# Nanobody mutations at the KhpA interface

The starting design was a 124-residue nanobody (VHH) with no reliably predicted position on its target, the RNA-binding protein KhpA from a Deltaproteobacteria bacterium. All structures and binding effects described here were computed, not measured.

Target sequence: MKELVTFIARTLAEEPEEVEVHAAEDHVIELRLAPDDVGRIIGRRGKTAKAIRTLLAVGGDGWDLDIAGHGEDDEDEDGDVDEDDRD

Starting nanobody: QVQLVESGGSLVQPGGSLRLSCAASGRISSSYHVGWFRQAPGKEREFVAAIRWSSGSTNYADSAKGRFTLSRDNTKNTVYLQMNSLKPDDTAVYYCAAGELITPGLGAEYVAYWGQGTQVTVSS

In silico complex, binder last:
Amino acid sequence: MKELVTFIARTLAEEPEEVEVHAAEDHVIELRLAPDDVGRIIGRRGKTAKAIRTLLAVGGDGWDLDIAGHGEDDEDEDGDVDEDDRD
Amino acid sequence: QVQLVESGGSLVQPGGSLRLSCAASGRISSSYHVGWFRQAPGKEREFVAAIRWSSGSTNYADSAKGRFTLSRDNTKNTVYLQMNSLKPDDTAVYYCAAGELITPGLGAEYVAYWGQGTQVTVSS
């Protein structure tokens, strides 16, 4: 699954060398790419990303997809209270 | 298929507080962001705040920082926007939004799911 996401993302990206794909512990494929490529991989109304998720679902292992640009993840700098850590 | 239902919009005085809720029906991907946009009359819909479902990490528009707090309740599939120190400029329809990535730099056109909106009016 990781390799499929990598192939798709590099095919769509204008900076394919910036594409990074990692399989995280909780069945999440983390896709990181150049900030200017994020919109290409998501697509209007999320349609491209939904298609990628459909392909992952065919694999049957319940992989989720997490898309972000490099440095865009968790960028809140105001020191907000985080109340959802009680899993 | 996800449906988003907002509630909590009301008329409040300047300086007042209000808490908006967005209940999601259906399964929310752990990787999705859920958050809020708002639209004042005659303006484009603008980002307010979003939370990454898996980590609980939040991101705020400059206009919301220090005054608004976004939180979630995983047991109810609900996101809350606590709005304090409200100003007349905060008057808008507030829309719940969900999608792969919701940040100040990524426009509303990439949002996958929208709620119906809830009206917030700040007036003396």

Residues are numbered sequentially along each chain, not by an antibody scheme. Each mutant was made from the current lead and compared with it, and all mutations were in the binder.

## 1. V111Y

Val111, in CDR3, had no assignable partners, since the starting pose was uncertain. When V111Y was introduced, predicted binding weakened, and the mutation was dropped. The mutant had no dependable pose either, leaving no contacts to explain the result.

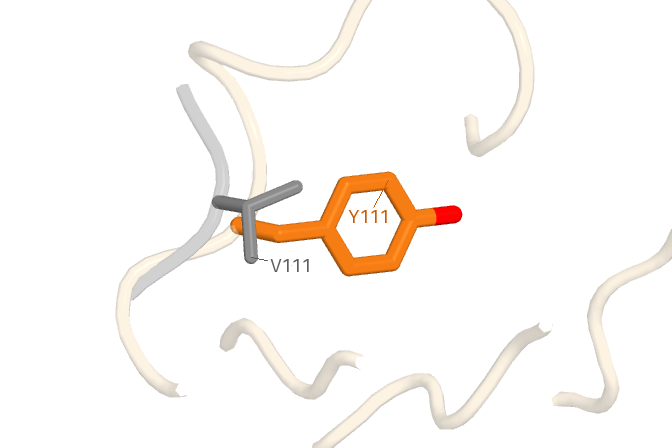
Close-up of V111Y with the old binder laid onto the new pose, old side chain gray and new orange; target residues, elsewhere blue, are too distant to be drawn. Here and below, any dashes link polar atoms that lie close in one sampled model; the description keeps to bonds found in a majority of the models.

## 2. E100D

Glu100, also in CDR3, likewise had no known contacts. For E100D the predicted verdict was favorable, and the mutant became the current lead. A pose emerged in which Asp100 packed against the target's Ile42 and formed a salt bridge with its Arg53. With the same charge and one methylene fewer, aspartate may have held its carboxylate more steadily against this helical surface.

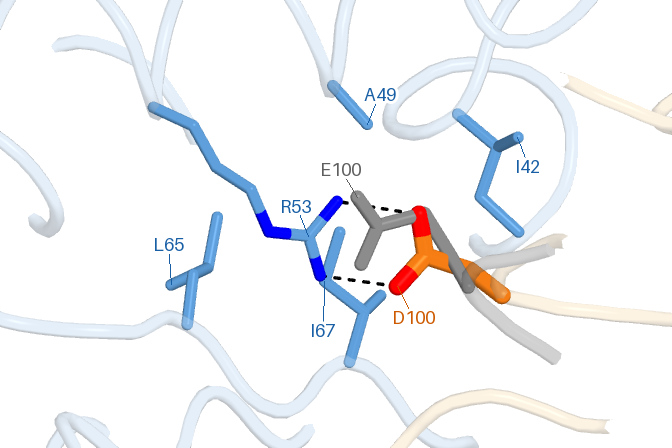
E100D with the target's Ile42, Ala49, Arg53, Leu65 and Ile67.

## 3. S29G and S31I

In CDR1, Ser29 hydrogen-bonded to the target's Asp64, while Ser31 bonded to the backbone of target Leu65 and rested against Asp66. The complex bearing S29G and S31I was predicted to be looser, so both were dropped. The mutant could no longer be placed reliably. Losing two hydroxyls probably undid the grip on this target strand, though neither mutation could be blamed individually.

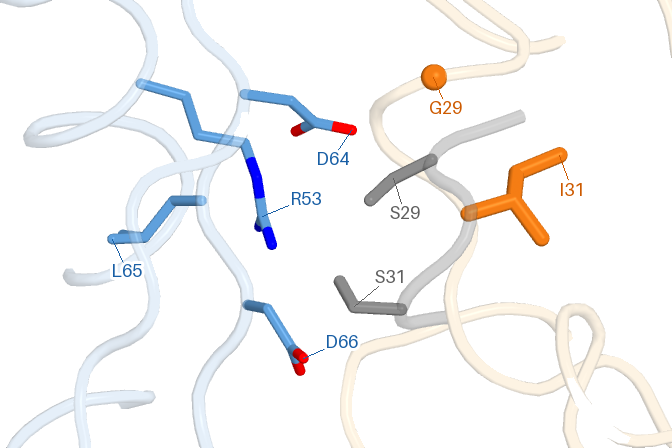
S29G and S31I laid onto the earlier pose, with the target's Arg53, Asp64, Leu65 and Asp66.

## 4. L101I and A112D

In CDR3, Leu101 lay against the target's Ile42, and the backbone of Ala112 hydrogen-bonded to its Lys50. L101I with A112D was strongly unfavorable in the prediction and was discarded. No trustworthy pose remained. Either earlier branching at 101 or added bulk and charge at 112 could have disturbed the loop.

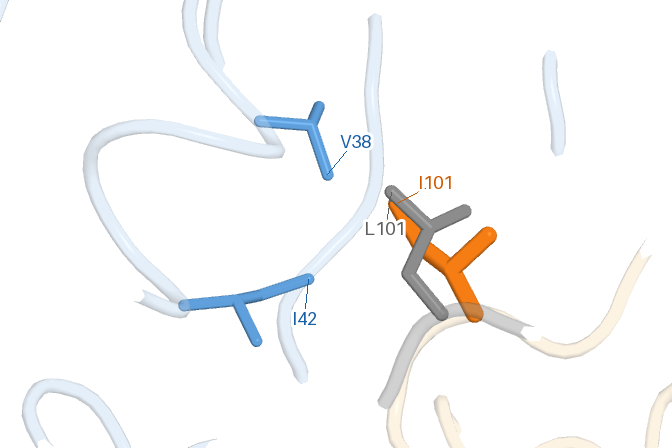
L101I with the target's Val38 and Ile42.

## 5. Y110H

Tyr110, in CDR3, covered the target's Gly39, Ile42 and Gly43. With Y110H, predicted binding was flat, and tyrosine stayed. His110 covered the same residues and added a hydrogen bond to the Gly39 backbone. Asp100 gained packing on target Ile67, but Leu101 lost target Ile42 and Glu109 lost its packing on target Arg44. Gains and losses may have cancelled, with either flat ring suiting the glycine-rich surface.

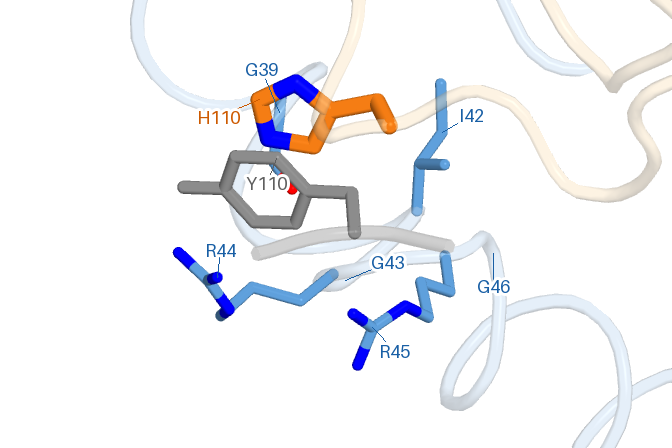
Y110H with the target's Gly39, Ile42 and Gly43 through Gly46.

## 6. S54D

Ser54, in CDR2, had no lasting contact with the target. Introducing S54D left predicted binding essentially unchanged, and it was not kept. Asp54 found no steady partner either, which probably explains why the charge mattered so little.

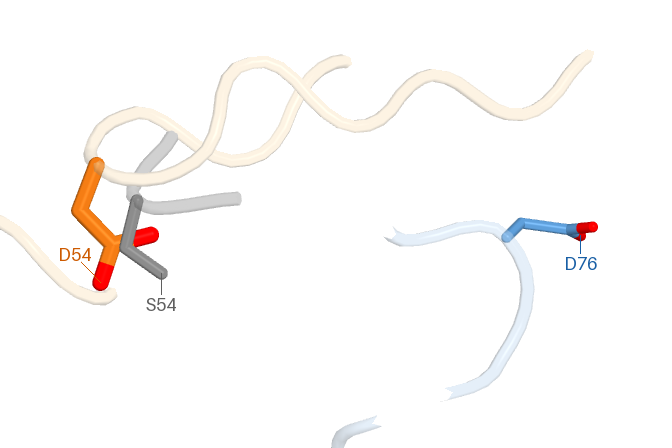
S54D with the target's Asp76.

## 7. Y32A and S54K

Tyr32, in CDR1, leaned on the target's Arg53, while Ser54 was unengaged. For Y32A with S54K the computed verdict was neutral, and neither was kept. Lys54 formed salt bridges with the target's Glu30 and Asp66, but Ala32 made no steady contact, and Glu109 lost its packing and salt bridge with target Arg44. The new charge pairs may have offset those losses.

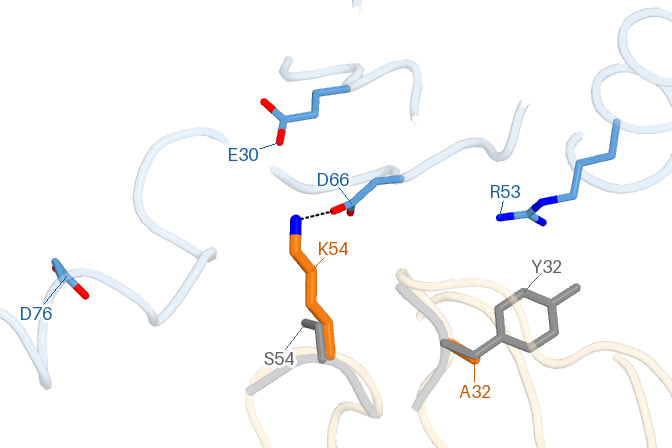
Y32A and S54K with the target's Glu30, Arg53, Asp66 and Asp76.

## 8. R52K

Arg52, in CDR2, formed a salt bridge with the target's Asp66 and touched its Asp73, but also sat near the like-charged target Arg32. The complex bearing R52K was predicted to be tighter, and this mutant became the current lead. The pose shifted, and Lys52 kept the salt bridge, lost Asp73 and remained near Arg32. Its smaller charged group may have fitted better between the two opposite charges, although the contacts did not establish this.

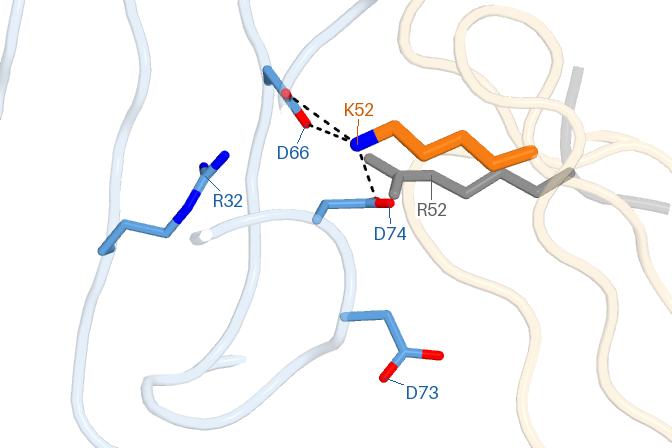
R52K with the target's Arg32, Asp66, Asp73 and Asp74.

## 9. S30G and Y32H

In CDR1, Ser30 only grazed the target's Asp64, and Tyr32 packed against its Arg53. S30G with Y32H was predicted to be favorable, and both were carried forward. In a shifted pose, the Gly30 backbone hydrogen-bonded to Asp64, as did both the backbone and side chain of Ser31. His32 still lay against Arg53, and Asp100 gained packing on target Ala49. Glycine's flexibility or the smaller ring may have let the loop settle, but their contributions were not separated.

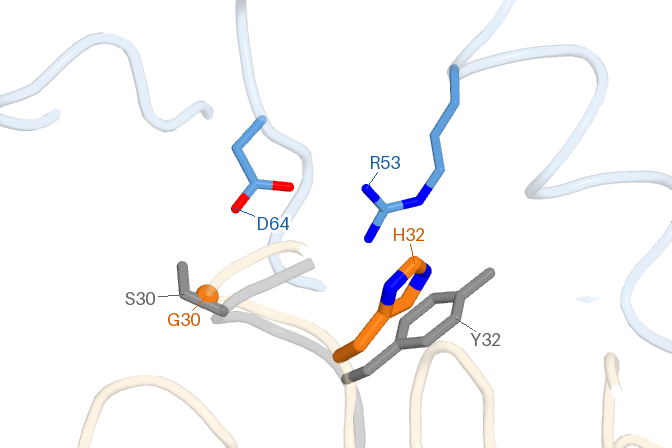
S30G and Y32H with the target's Arg53 and Asp64.

## 10. Y113W

Tyr113, in CDR3, rested on the target's Lys50. With Y113W, predicted binding went up, giving a new current lead. Trp113 had the same partner, and its broader ring plausibly offered more surface to the lysine's aliphatic chain and positive charge.

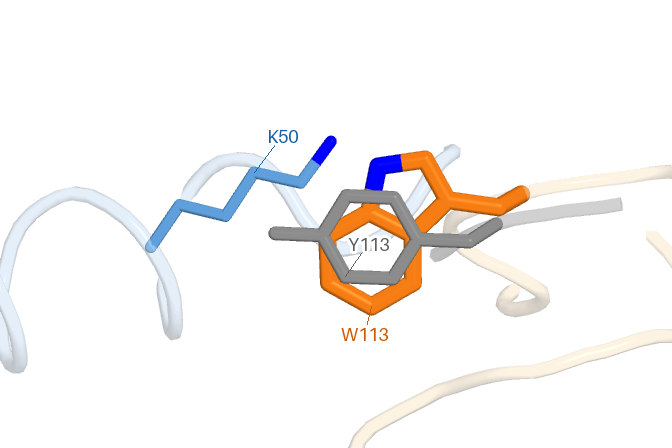
Y113W with the target's Lys50.

## 11. I102L

Ile102, in CDR3, made no persistent target contact. When I102L was introduced, predicted binding stayed about the same, and isoleucine was retained. Leu102 was equally unengaged, so the difference in branching probably had little bearing on the interface.

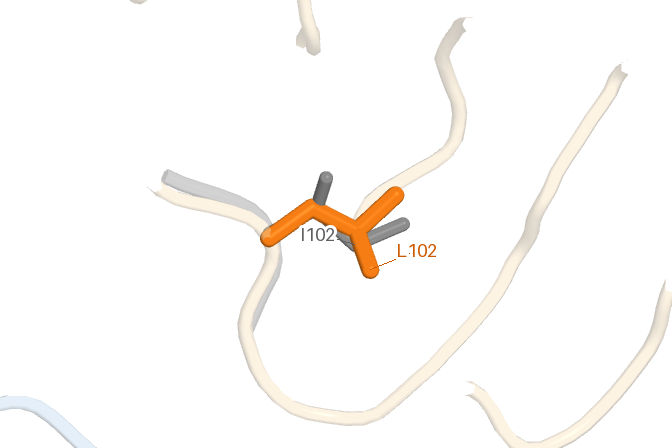
I102L, with no target residue near enough to be drawn.

## 12. L106F

Leu106, in CDR3, packed against the target's Val38. The predicted verdict on L106F was unfavorable, and it was dropped. Phe106 touched Val38 and also the target's Gly39 and Ile42, so lost contacts did not explain the result. The rigid ring may have crowded a patch already occupied by the binder's Tyr110.

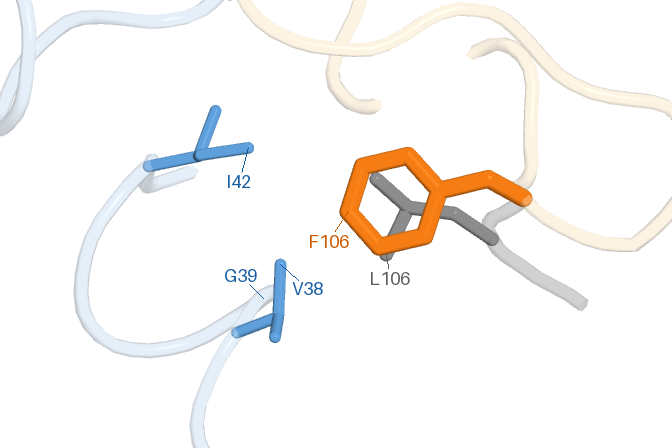
L106F with the target's Val38, Gly39 and Ile42.

## 13. S55D

Ser55, in CDR2, had no steady partner on the target. The complex bearing S55D was predicted to be about as tight as the current lead's, which stayed in place. Although the pose moved, Asp55 also lacked a partner, suggesting that this position contributed little.

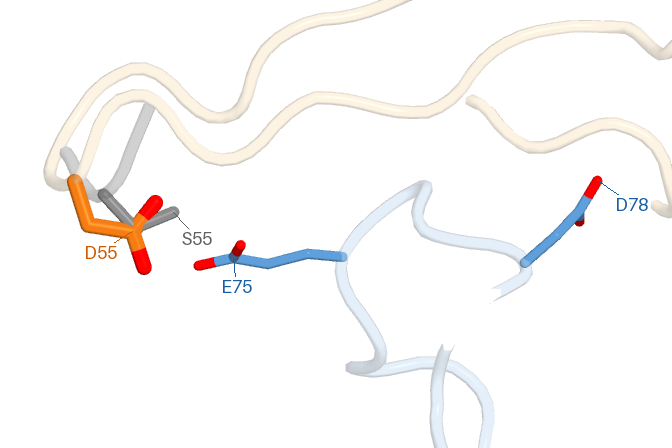
S55D with the target's Glu75 and Asp78.

## 14. S29G

Ser29, in CDR1, now hydrogen-bonded to both Arg53 and Asp64 of the target. S29G alone was predicted to be unfavorable and was not kept. Gly29 made no steady contact and the pose shifted, costing Gly30 its bond to Asp64 and Trp113 its packing on target Lys50. The binder's Ser57 gained a contact with target Asp76, apparently too little to compensate. The hydroxyl at 29 seemed to anchor the surrounding interface.

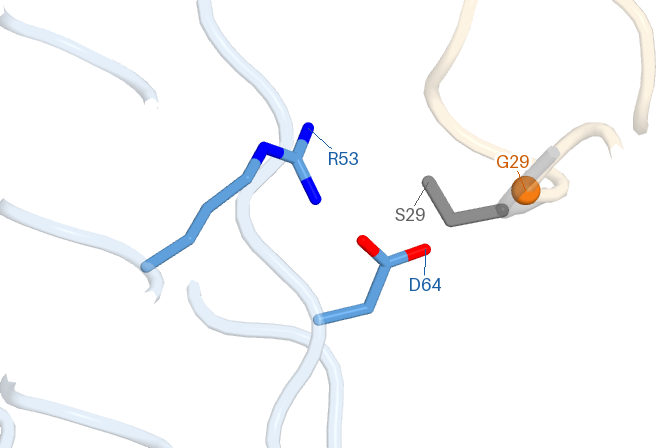
S29G with the target's Arg53 and Asp64.

## 15. A112V

Ala112, in CDR3, lightly brushed the target's Arg45, Gly46 and Lys50. With A112V, predicted binding fell sharply, and the mutant was discarded. Val112 brushed only Arg45 and Gly46, and the binder moved. Ser29 lost its bond to target Arg53, Gly30 lost target Asp64, and Trp113 lost Lys50. There was probably room for little more than a methyl group, which would also fit the result for the mutant containing A112D.

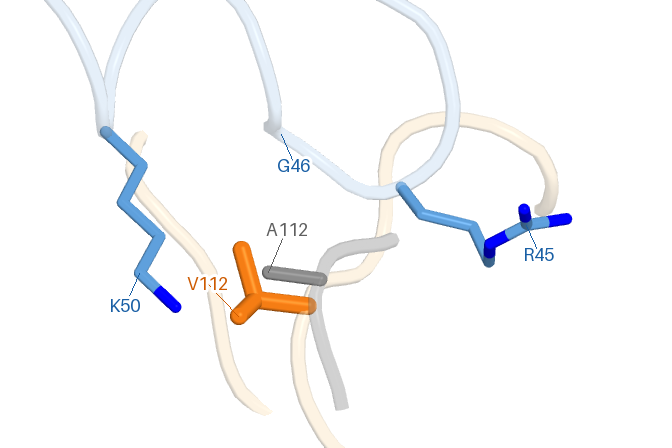
A112V with the target's Arg45, Gly46 and Lys50.

## 16. S31L

Ser31, in CDR1, bonded to the target's Asp64 through both backbone and side chain, and lay against its Asp66. Introducing S31L greatly weakened predicted binding, so it was dropped. In the shifted pose Leu31 had no steady contact, and Ser29 and Gly30 lost their hydrogen bonds too. A bulky nonpolar residue apparently could not replace a small donor beside these carboxylates, consistent with the mutant containing S31I.

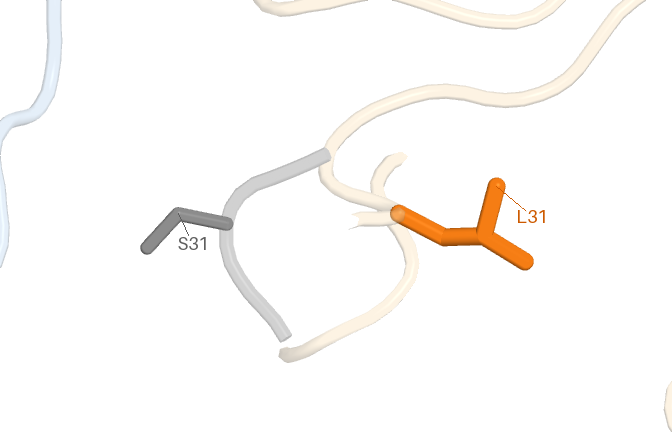
S31L with the old binder laid onto the new pose; no target residue is near enough to be drawn.

## What KhpA wants from a binder

The best design came from mutant 10 and carried S30G, Y32H, R52K, E100D and Y113W. It was predicted to bind far better than the start, with moderate confidence in its interface.

Final nanobody: QVQLVESGGSLVQPGGSLRLSCAASGRISGSHHVGWFRQAPGKEREFVAAIKWSSGSTNYADSAKGRFTLSRDNTKNTVYLQMNSLKPDDTAVYYCAAGDLITPGLGAEYVAWWGQGTQVTVSS

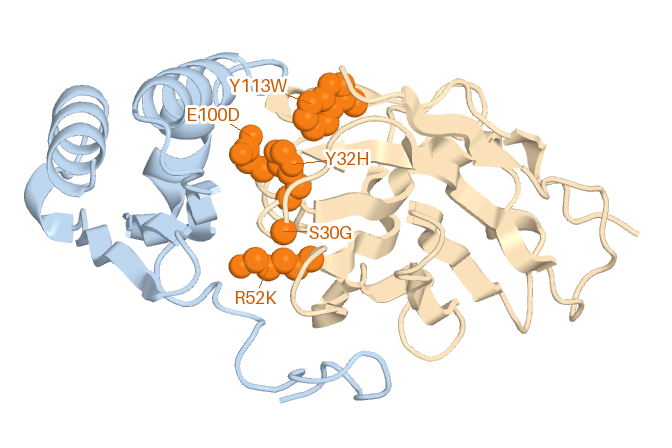
The whole final complex, target pale blue and binder pale orange, with side chains that differ from the start as orange spheres.

Along the target's Asp64–Asp66 strand, the predictions favored small hydrogen-bonding residues in CDR1: serines at binder positions 29 and 31, flanking Gly30, which was adopted together with His32. They also preferred lysine to arginine at binder position 52, paired with Asp66.

On the target's helices, the predictions favored a short acid at binder position 100 to meet Arg53, a broad aromatic at 113 against Lys50, and leucine at 106 against Val38. Either tyrosine or histidine at 110 covered the glycine-rich patch, while the binder's Glu109 bonded backbone to backbone with target Arg45.

The changes tried at binder positions 54, 55 and 102 brought no net predicted gain. The predictions argued against removing the hydroxyl at 29, placing a large hydrophobe at 31, enlarging Ala112, or substituting phenylalanine at 106 or tyrosine at 111.